# Editing a minibinder against a Myxococcota DUF333 protein

The target was a DUF333 domain-containing protein from Myxococcota: MIRWNTLSVAVLIVAGSLLACKKSPKGGEARPAVGSCDMRSGAASGGSSICIDFHKEPNAKVREICSPSSGYILSTTPCNRAGSLGGCASENLTNWYYPSTRHSKPDDVEKECGSGKDLVRP

The starting design was a 70-residue minibinder: MTKEELYRESMKMLEKLKRAAKAGIEVKMTKEDMERLKRAIYTFVDAGDRESAPDAAMLYNDFALKMPGV

This is the structural model for those sequences.
């Protein structure tokens, strides 16, 4: 028995699948956050390009630093990731980096993470 | 201590902690170390060092979340 139609279908499916697999973005998936510290705003605005996501409930020490006295904003919602270049995740927090003089592209965030933290996508 | 001396000592502490963090070296912070790092954050804020202050704050928050609640 000869089956002429199977070869054409198999070739098209394989070609499409291979093309789709070639563009994997660097970094893992962002983790859920229970709060954030936005260091890009407040009295020190214009100096910071970082927002911190917390993966654990902030304690008194965190709340003391993440406050208007430092020029930072504590929130119960995650950082706004719009415009972020990427993040560096550890067990209890993720640092999100935004365009600045030190960080202009995603590779700069990867360097920032080093071997001690995990690169994550915005 | 002068402002310049305080800034220099704050920068020495920050650079040491940043090197350890990037190398994945665990640093055991005492209560006194946490107070010094907190002072460094405010020193950078007062000096208008908008890069060093957030760097120190990131480290402080990471250490703070690892410490016991006492």
């Amino acid at each position: 028995m000869i089956r002429w139609n199977t070869l054409s279908v198999a070739v098209l499916i394989v070609a499409g699948s291979l093309l789709a697999c070639k563009k994997s973005p660097k970094g893992g998936e962002a983790r859920p956050a229970v709060g954030s510290c936005d260091m890009r705003s407040g009295a020190a605005s214009g100096g910071s390009s970082i927002c911190i996501d917390f993966h654990k409930e902030p304690n008194a020490k965190v709340r003391e630093i993440c406050s208007p006295s430092s020029g930072y904003i504590l929130s119960t919602t995650p950082c706004n990731r719009a415009g972020s270049l990427g993040g560096c995740a550890s067990e209890n927090l993720t640092n999100w980096y935004y365009p600045s003089t030190r960080h202009s592209k995603p590779d700069d965030v990867e360097k920032e993470c080093g071997s001690g933290k995990d690169l994550v996508r915005p | 201590m002068t402002k310049e001396e305080l800034y220099r000592e704050s920068m020495k502490m920050l650079e040491k902690l940043k090197r350890a963090a990037k190398a994945g070296i665990e640093v055991k912070m005492t209560k006194e170390d946490m107070e010094r790092l907190k002072r460094a954050i405010y020193t950078f804020v007062d000096a208008g060092d908008r890069e060093s202050a957030p760097d120190a704050a990131m480290l402080y928050n990471d250490f703070a979340l690892k410490m016991p609640g006492v």

The binder laid its third helix across a hydrophobic patch formed by target Ile50, Ile52, Phe54, Val62, Ile65 and Leu93. Helix 2 flanked it at target Glu64 and Ile65, while helix 1 reached target Glu112 and Ser115. All structures and binding outcomes described here were computed, not measured. Each mutant was made from the best design so far, the incumbent, and compared with it.

## K22E/E51N/L65A

Binder Lys22 had touched target Glu112 and Ser115, Glu51 had met target Thr101 and Arg102, and Leu65 had rested against target Phe54, Val62 and Asn92. Computed binding for K22E/E51N/L65A was far weaker, so the starting design stayed. No reliable pose emerged. Shortening the leucine or placing an acid beside target Glu112 might have hurt, but the edits could not be separated.

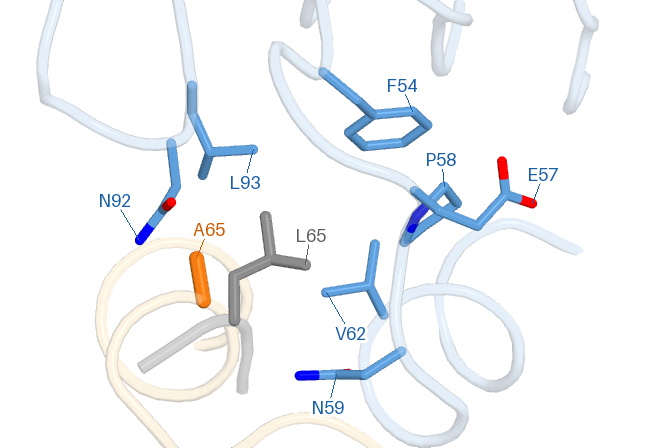
Binder L65A near target Phe54, Val62 and Asn92, with the old side chain gray, the new one orange and target residues blue. These views use one predicted model apiece and draw its polar contacts as dashes; the text follows the consensus of the predictions, so the two can differ.

## N61F

Binder Asn61, on helix 3, had held its polar amide against target Phe54 and Val62. The N61F mutant outperformed the incumbent in the prediction and replaced it. The ring kept both neighbours and added target Cys37, Ile52, Ile65 and Cys66, while binder Asp62 gained a hydrogen bond to target Ser90. Phenylalanine probably filled a hydrophobic hollow for which asparagine was too small and polar.

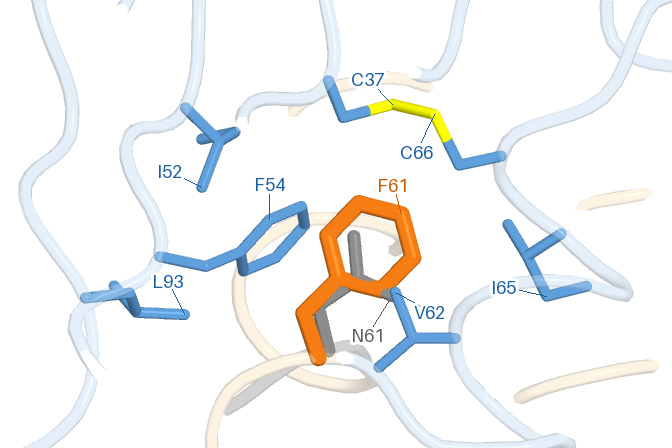
Binder N61F among target Cys37, Ile52, Phe54, Val62, Ile65 and Cys66.

## Y42R

Binder Tyr42, on helix 2, had leaned on target Ile65. With Y42R, the binder was expected to bind about as avidly as the incumbent, which stayed. Arginine only grazed target Ser69 and Ser70, and the bond to target Ser90 disappeared. Apparently neither that bond nor the tyrosine's packing contributed much.

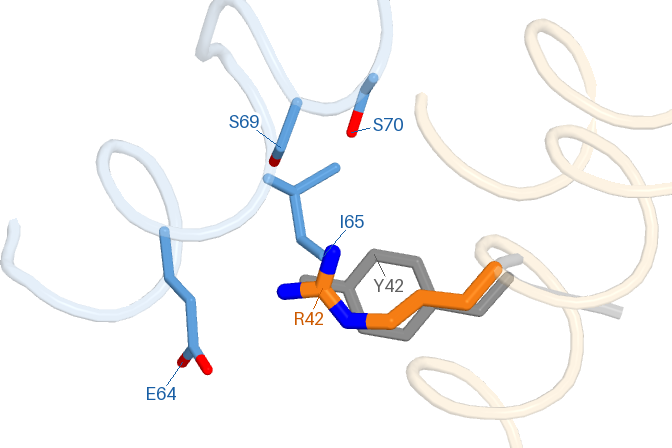
Binder Y42R beside target Glu64, Ile65, Ser69 and Ser70.

## A64S

Binder Ala64, late in helix 3, had touched target Lys61 and made a backbone hydrogen bond to target Asn59. Computed binding for A64S was essentially unaltered, and the edit was set aside. Serine preserved both interactions amid small shifts elsewhere, suggesting that either small side chain suited this polar rim.

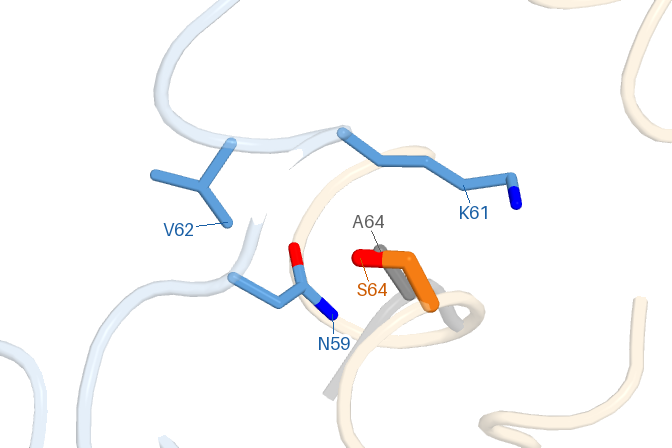
Binder A64S with target Asn59, Lys61 and Val62.

## F61H/L65I/K66Q

Binder Phe61 had occupied the hydrophobic hollow, Leu65 had covered adjoining target Phe54 and Val62, and Lys66 had brushed target Asn92. The F61H/L65I/K66Q mutant fell far below the incumbent in the prediction and was dropped. His61 lost target Cys37, binder Ile65 lost target Phe54, and Gln66 remained peripheral. A more polar ring and a side chain branched nearer the backbone plausibly fitted the patch less well, though neither was tested alone.

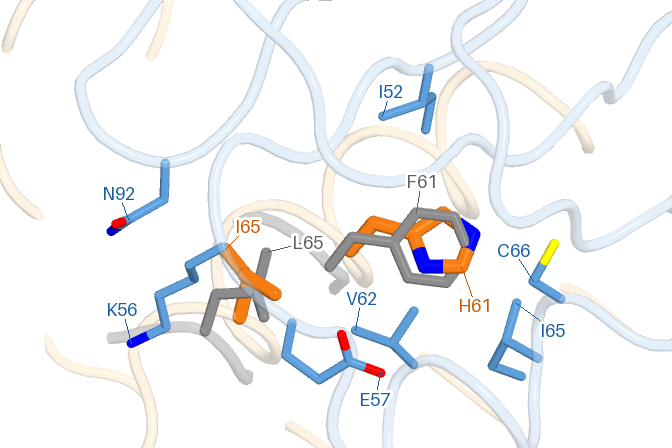
Binder F61H/L65I near target Ile52, Lys56, Val62, Ile65 and Asn92.

## A23L/A53T/Y60R

Binder Ala23 had skimmed target Ser115 and Gly116, Ala53 had just reached target Tyr72, and Tyr60 had lain against target Lys61 and Ile65. With A23L/A53T/Y60R, the binder was expected to bind far less avidly, and the incumbent stood. The complex could not be modelled with confidence. Repulsion between Arg60 and target Lys61 was one possible cause, and crowding at the former alanines another.

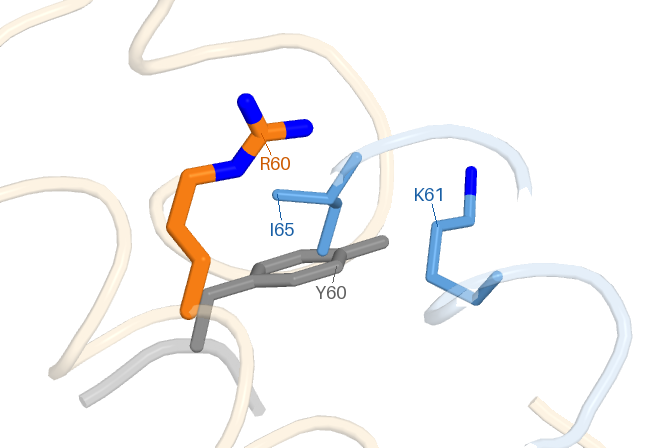
Binder Y60R beside target Lys61 and Ile65.

## A21V/Y42Q/V70I

Binder Ala21 and the terminal Val70 had lightly touched target Gly116 and Lys61, respectively, while Tyr42 had contacted target Ile65. Computed binding for A21V/Y42Q/V70I was about the same, so nothing was carried forward. Val21 stayed marginal, Ile70 made a backbone hydrogen bond to target Lys61, and Gln42 found no lasting partner. Again the tyrosine looked dispensable.

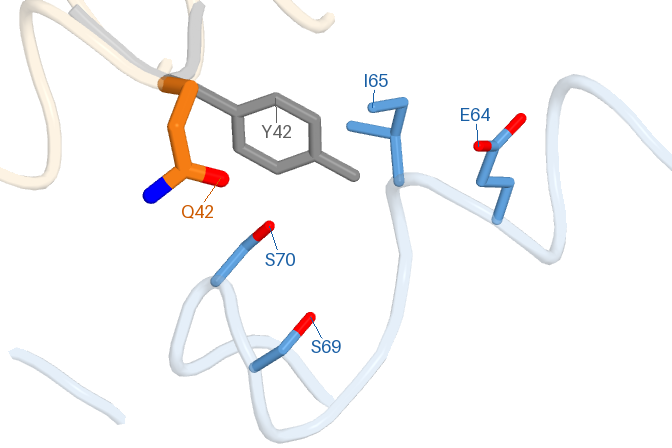
Binder Y42Q near target Glu64, Ile65, Ser69 and Ser70.

## E51P/A53E/L65G

Along binder helix 3, Glu51 had contacted target Gly47 and Arg102, Ala53 had grazed target Tyr72, and Leu65 had met target Phe54, Val62 and Asn92. The E51P/A53E/L65G mutant was predicted to underperform the incumbent by a wide margin and was discarded. Its placement was too uncertain to assign contacts. Proline and glycine both tend to destabilize helices, so the helix may have suffered along with the leucine's packing.

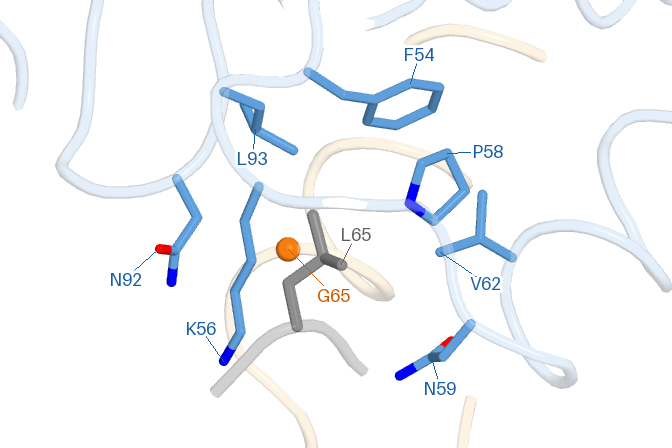
Binder L65G, laid onto the earlier design's pose, near target Phe54, Val62 and Asn92.

## V45I/P54A/A64S

Binder Val45, on helix 2, had only brushed target Ser69, Ser70 and Tyr72. On helix 3, Pro54 had touched target Met39, and Ala64 target Asn59 and Lys61. With V45I/P54A/A64S, the binder was expected to bind more avidly, and it became the incumbent.

Ile45 settled against target Ser70, Ala54 added target Ile50, and Ser64 kept the alanine's contacts. Binder Glu51 gained target Ser48 and a hydrogen bond to the Ser49 backbone, although binder Met58 lost target Ile50 and Phe61 lost target Ile52. Since A64S alone had been neutral, the gain probably involved isoleucine's longer reach, a helix relaxed by losing proline, or both.

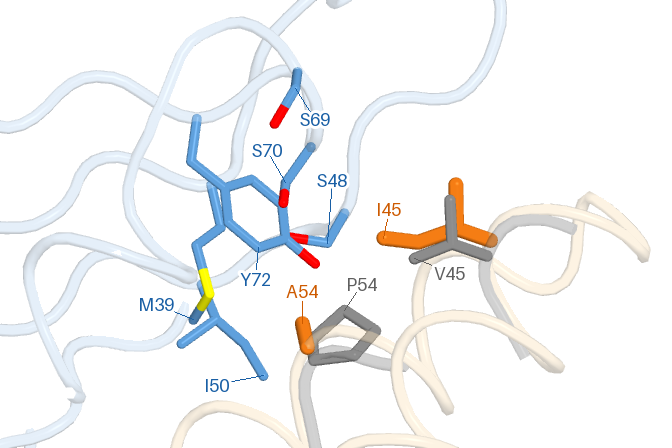
Binder V45I/P54A with target Met39, Ile50, Ser70 and Tyr72.

## K22T

Binder Lys22, on helix 1, had rested on target Glu112 while its backbone bonded to target Ser115 and Gly116. Computed binding for K22T was roughly unchanged, and the incumbent remained. Threonine gave up the glutamate contact but kept the hydrogen bonds, suggesting that the main chain did the work here.

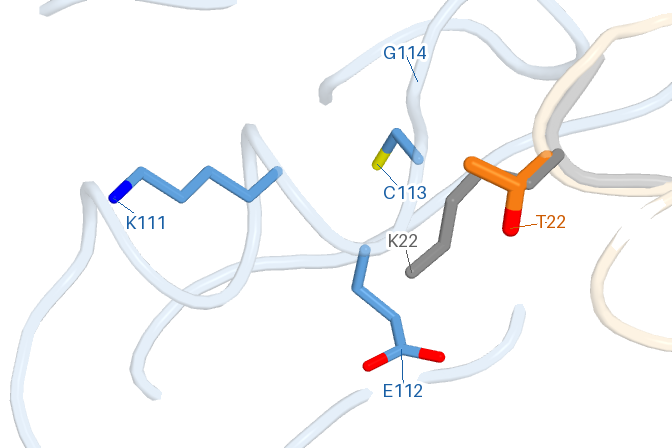
Binder K22T beside target Lys111, Glu112, Cys113 and Gly114.

## K22H/E51H/F61H

Binder Lys22 had touched target Glu112, and Phe61 had filled the hollow. Binder Glu51 had engaged target Ser48 and Ser49 and formed a salt bridge with target Arg102. The K22H/E51H/F61H mutant underperformed the incumbent in the prediction and was not kept. His22 retained the backbone bonds, but His51 merely rested against target Arg102, and His61 again missed target Cys37. The lost polar network and the less hydrophobic ring were both plausible costs.

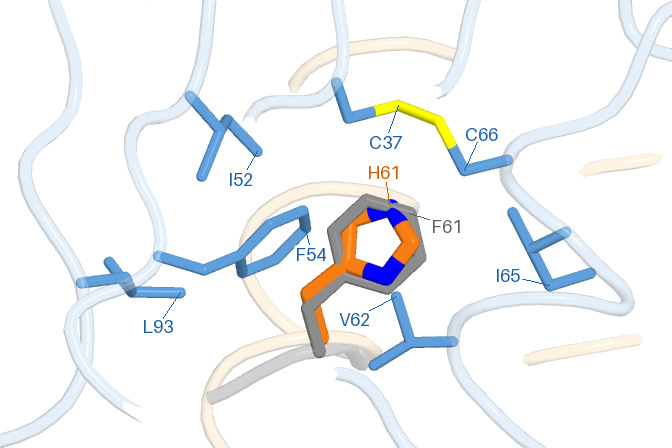
Binder F61H among target Cys37, Ile52, Phe54, Val62, Ile65 and Cys66.

## D62E

Binder Asp62, on helix 3, had sat against target Leu93. With D62E, the binder was expected to bind about as avidly as the incumbent, so aspartate stayed. The longer acid added a hydrogen bond to target Ser90 and a salt bridge to target Lys117. The cost of desolvating and ordering a flexible side chain may have cancelled their benefit.

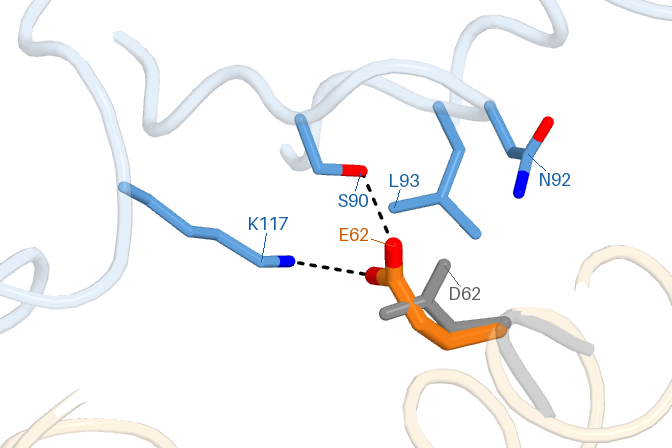
Binder D62E with target Ser90, Leu93 and Lys117.

## I41W

Binder Ile41, on helix 2, had contacted target Ile65. Computed binding for I41W hardly differed, and the edit was not retained. Tryptophan also reached target Ser70 and hydrogen-bonded to target Tyr72, but binder Tyr42 lost target Ile65 and Ile45 lost target Ser70. The indole seemed to gain its contacts at its neighbours' expense.

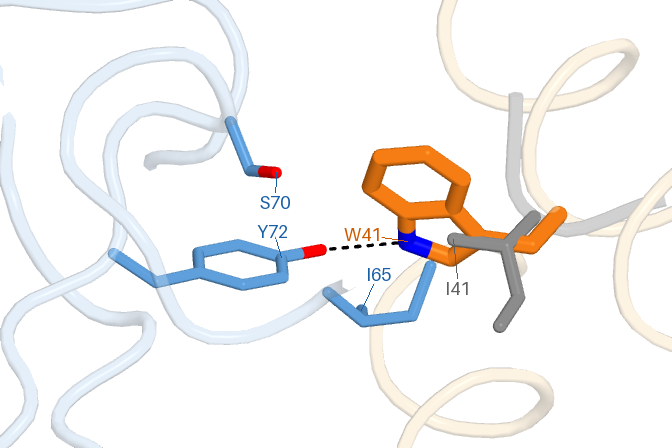
Binder I41W beside target Ile65, Ser70 and Tyr72.

## K22A

Binder Lys22 had reached target Glu112 with a long side chain, which K22A cut to a methyl group. The mutant was predicted to perform like the incumbent, which stayed. Ala22 kept its backbone bonds to target Ser115 and Gly116, although binder Ala23 lost its own to Ser115. As with threonine, the lysine's charge appeared unnecessary.

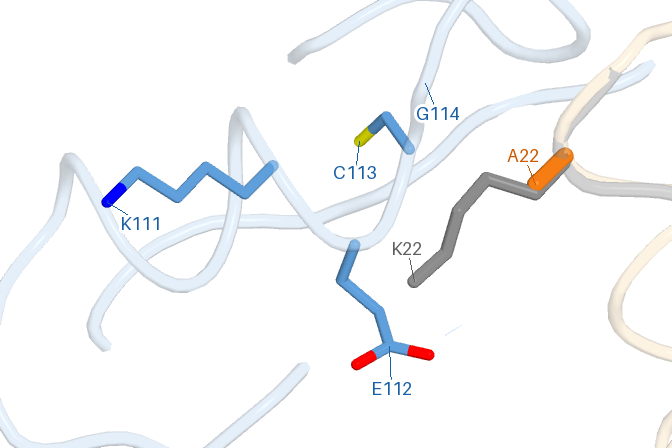
Binder K22A near target Lys111, Glu112, Cys113 and Gly114.

## G24S/A54W/L65T

Binder Gly24, in the loop after helix 1, had skimmed target Ser115 and Gly116. Ala54 had met target Met39 and Ile50, and Leu65 target Phe54, Lys56, Val62 and Asn92. With G24S/A54W/L65T, the binder was expected to bind far less avidly, and the incumbent was kept.

Ser24 made no stable contact, while Trp54 spread onto target Gly47, Ser48 and Tyr72. Thr65 touched only target Asn92 and Leu93, and binder Lys22 lost target Glu112 and Ser115. Losing the leucine's packing was a likely cost, though the bulky tryptophan may also have shifted the binder.

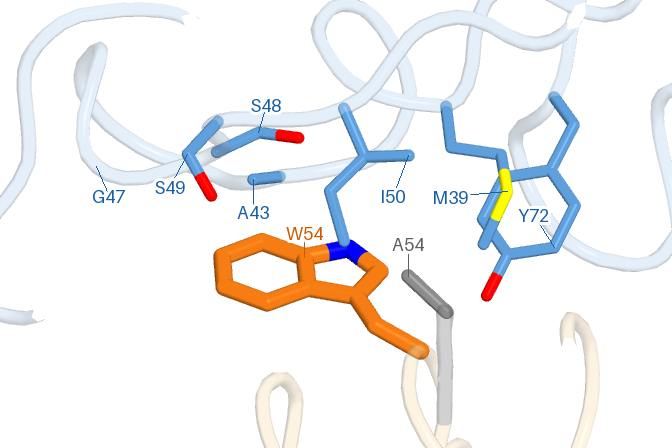
Binder A54W among target Met39, Gly47, Ser48, Ile50 and Tyr72.

## K16E/M58K/F61I

Binder Lys16, on helix 1, had lacked any consistent target contact. Met58 had nestled against target Ile52, Leu93 and Asn95, a helical turn from Phe61 in the hollow. Computed binding for K16E/M58K/F61I was weaker, and the edits were dropped. Glu16 remained unengaged, Lys58 traded the methionine's packing for bonds to target Tyr97 and Glu112, and Ile61 fell short of target Cys37 and Cys66. Binder Glu51 also lost target Ser48 and Ser49. The new polar contacts probably could not repay the lost packing.

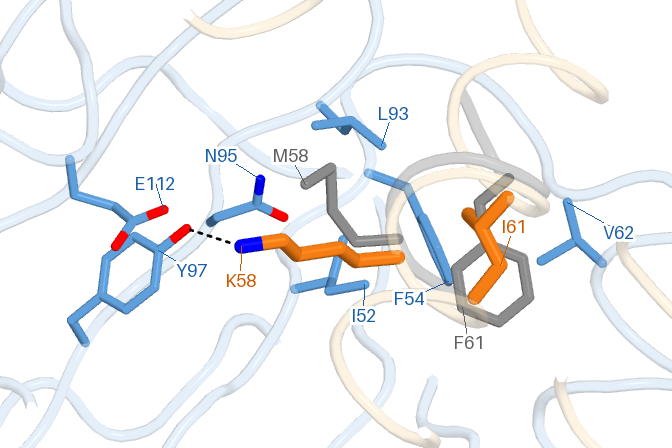
Binder M58K/F61I with target Ile52, Phe54, Val62, Leu93, Tyr97 and Glu112.

## What this target wants

The best design carried V45I/P54A/N61F/A64S, had a confidently modelled interface, and was predicted to bind far better than the start.

Its sequence was: MTKEELYRESMKMLEKLKRAAKAGIEVKMTKEDMERLKRAIYTFIDAGDRESAADAAMLYFDFSLKMPGV

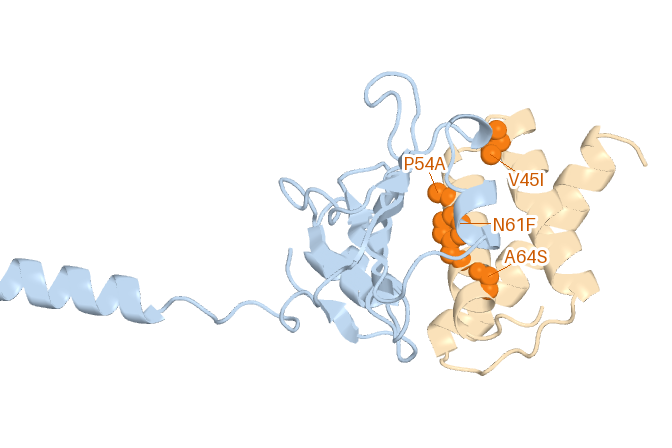
The final complex, with the target pale blue, the binder pale orange and the side chains changed by V45I/P54A/N61F/A64S as orange spheres.

The predictions favored a hydrophobic face on binder helix 3. The clearest evidence was for Phe61, in the hollow lined by target Cys37, Phe54, Val62, Ile65 and Cys66. Binder Leu65, Met58 and Tyr60 also looked worth keeping, although they were only ever changed alongside other residues. Alanine at 54 and isoleucine at 45 were favored within one combined mutant, and binder Glu51 appeared to suit target Ser49 and Arg102.

The rim was more permissive. Binder position 22 held on through its backbone as lysine, threonine or alanine, position 42 needed no ring, and position 64 accepted alanine or serine. Extra contacts from 41 or 62 brought no predicted gain. The disfavored combinations put histidine or isoleucine at 61, placed positive charge at 58 or 60, introduced helix breakers into helix 3, or replaced Leu65.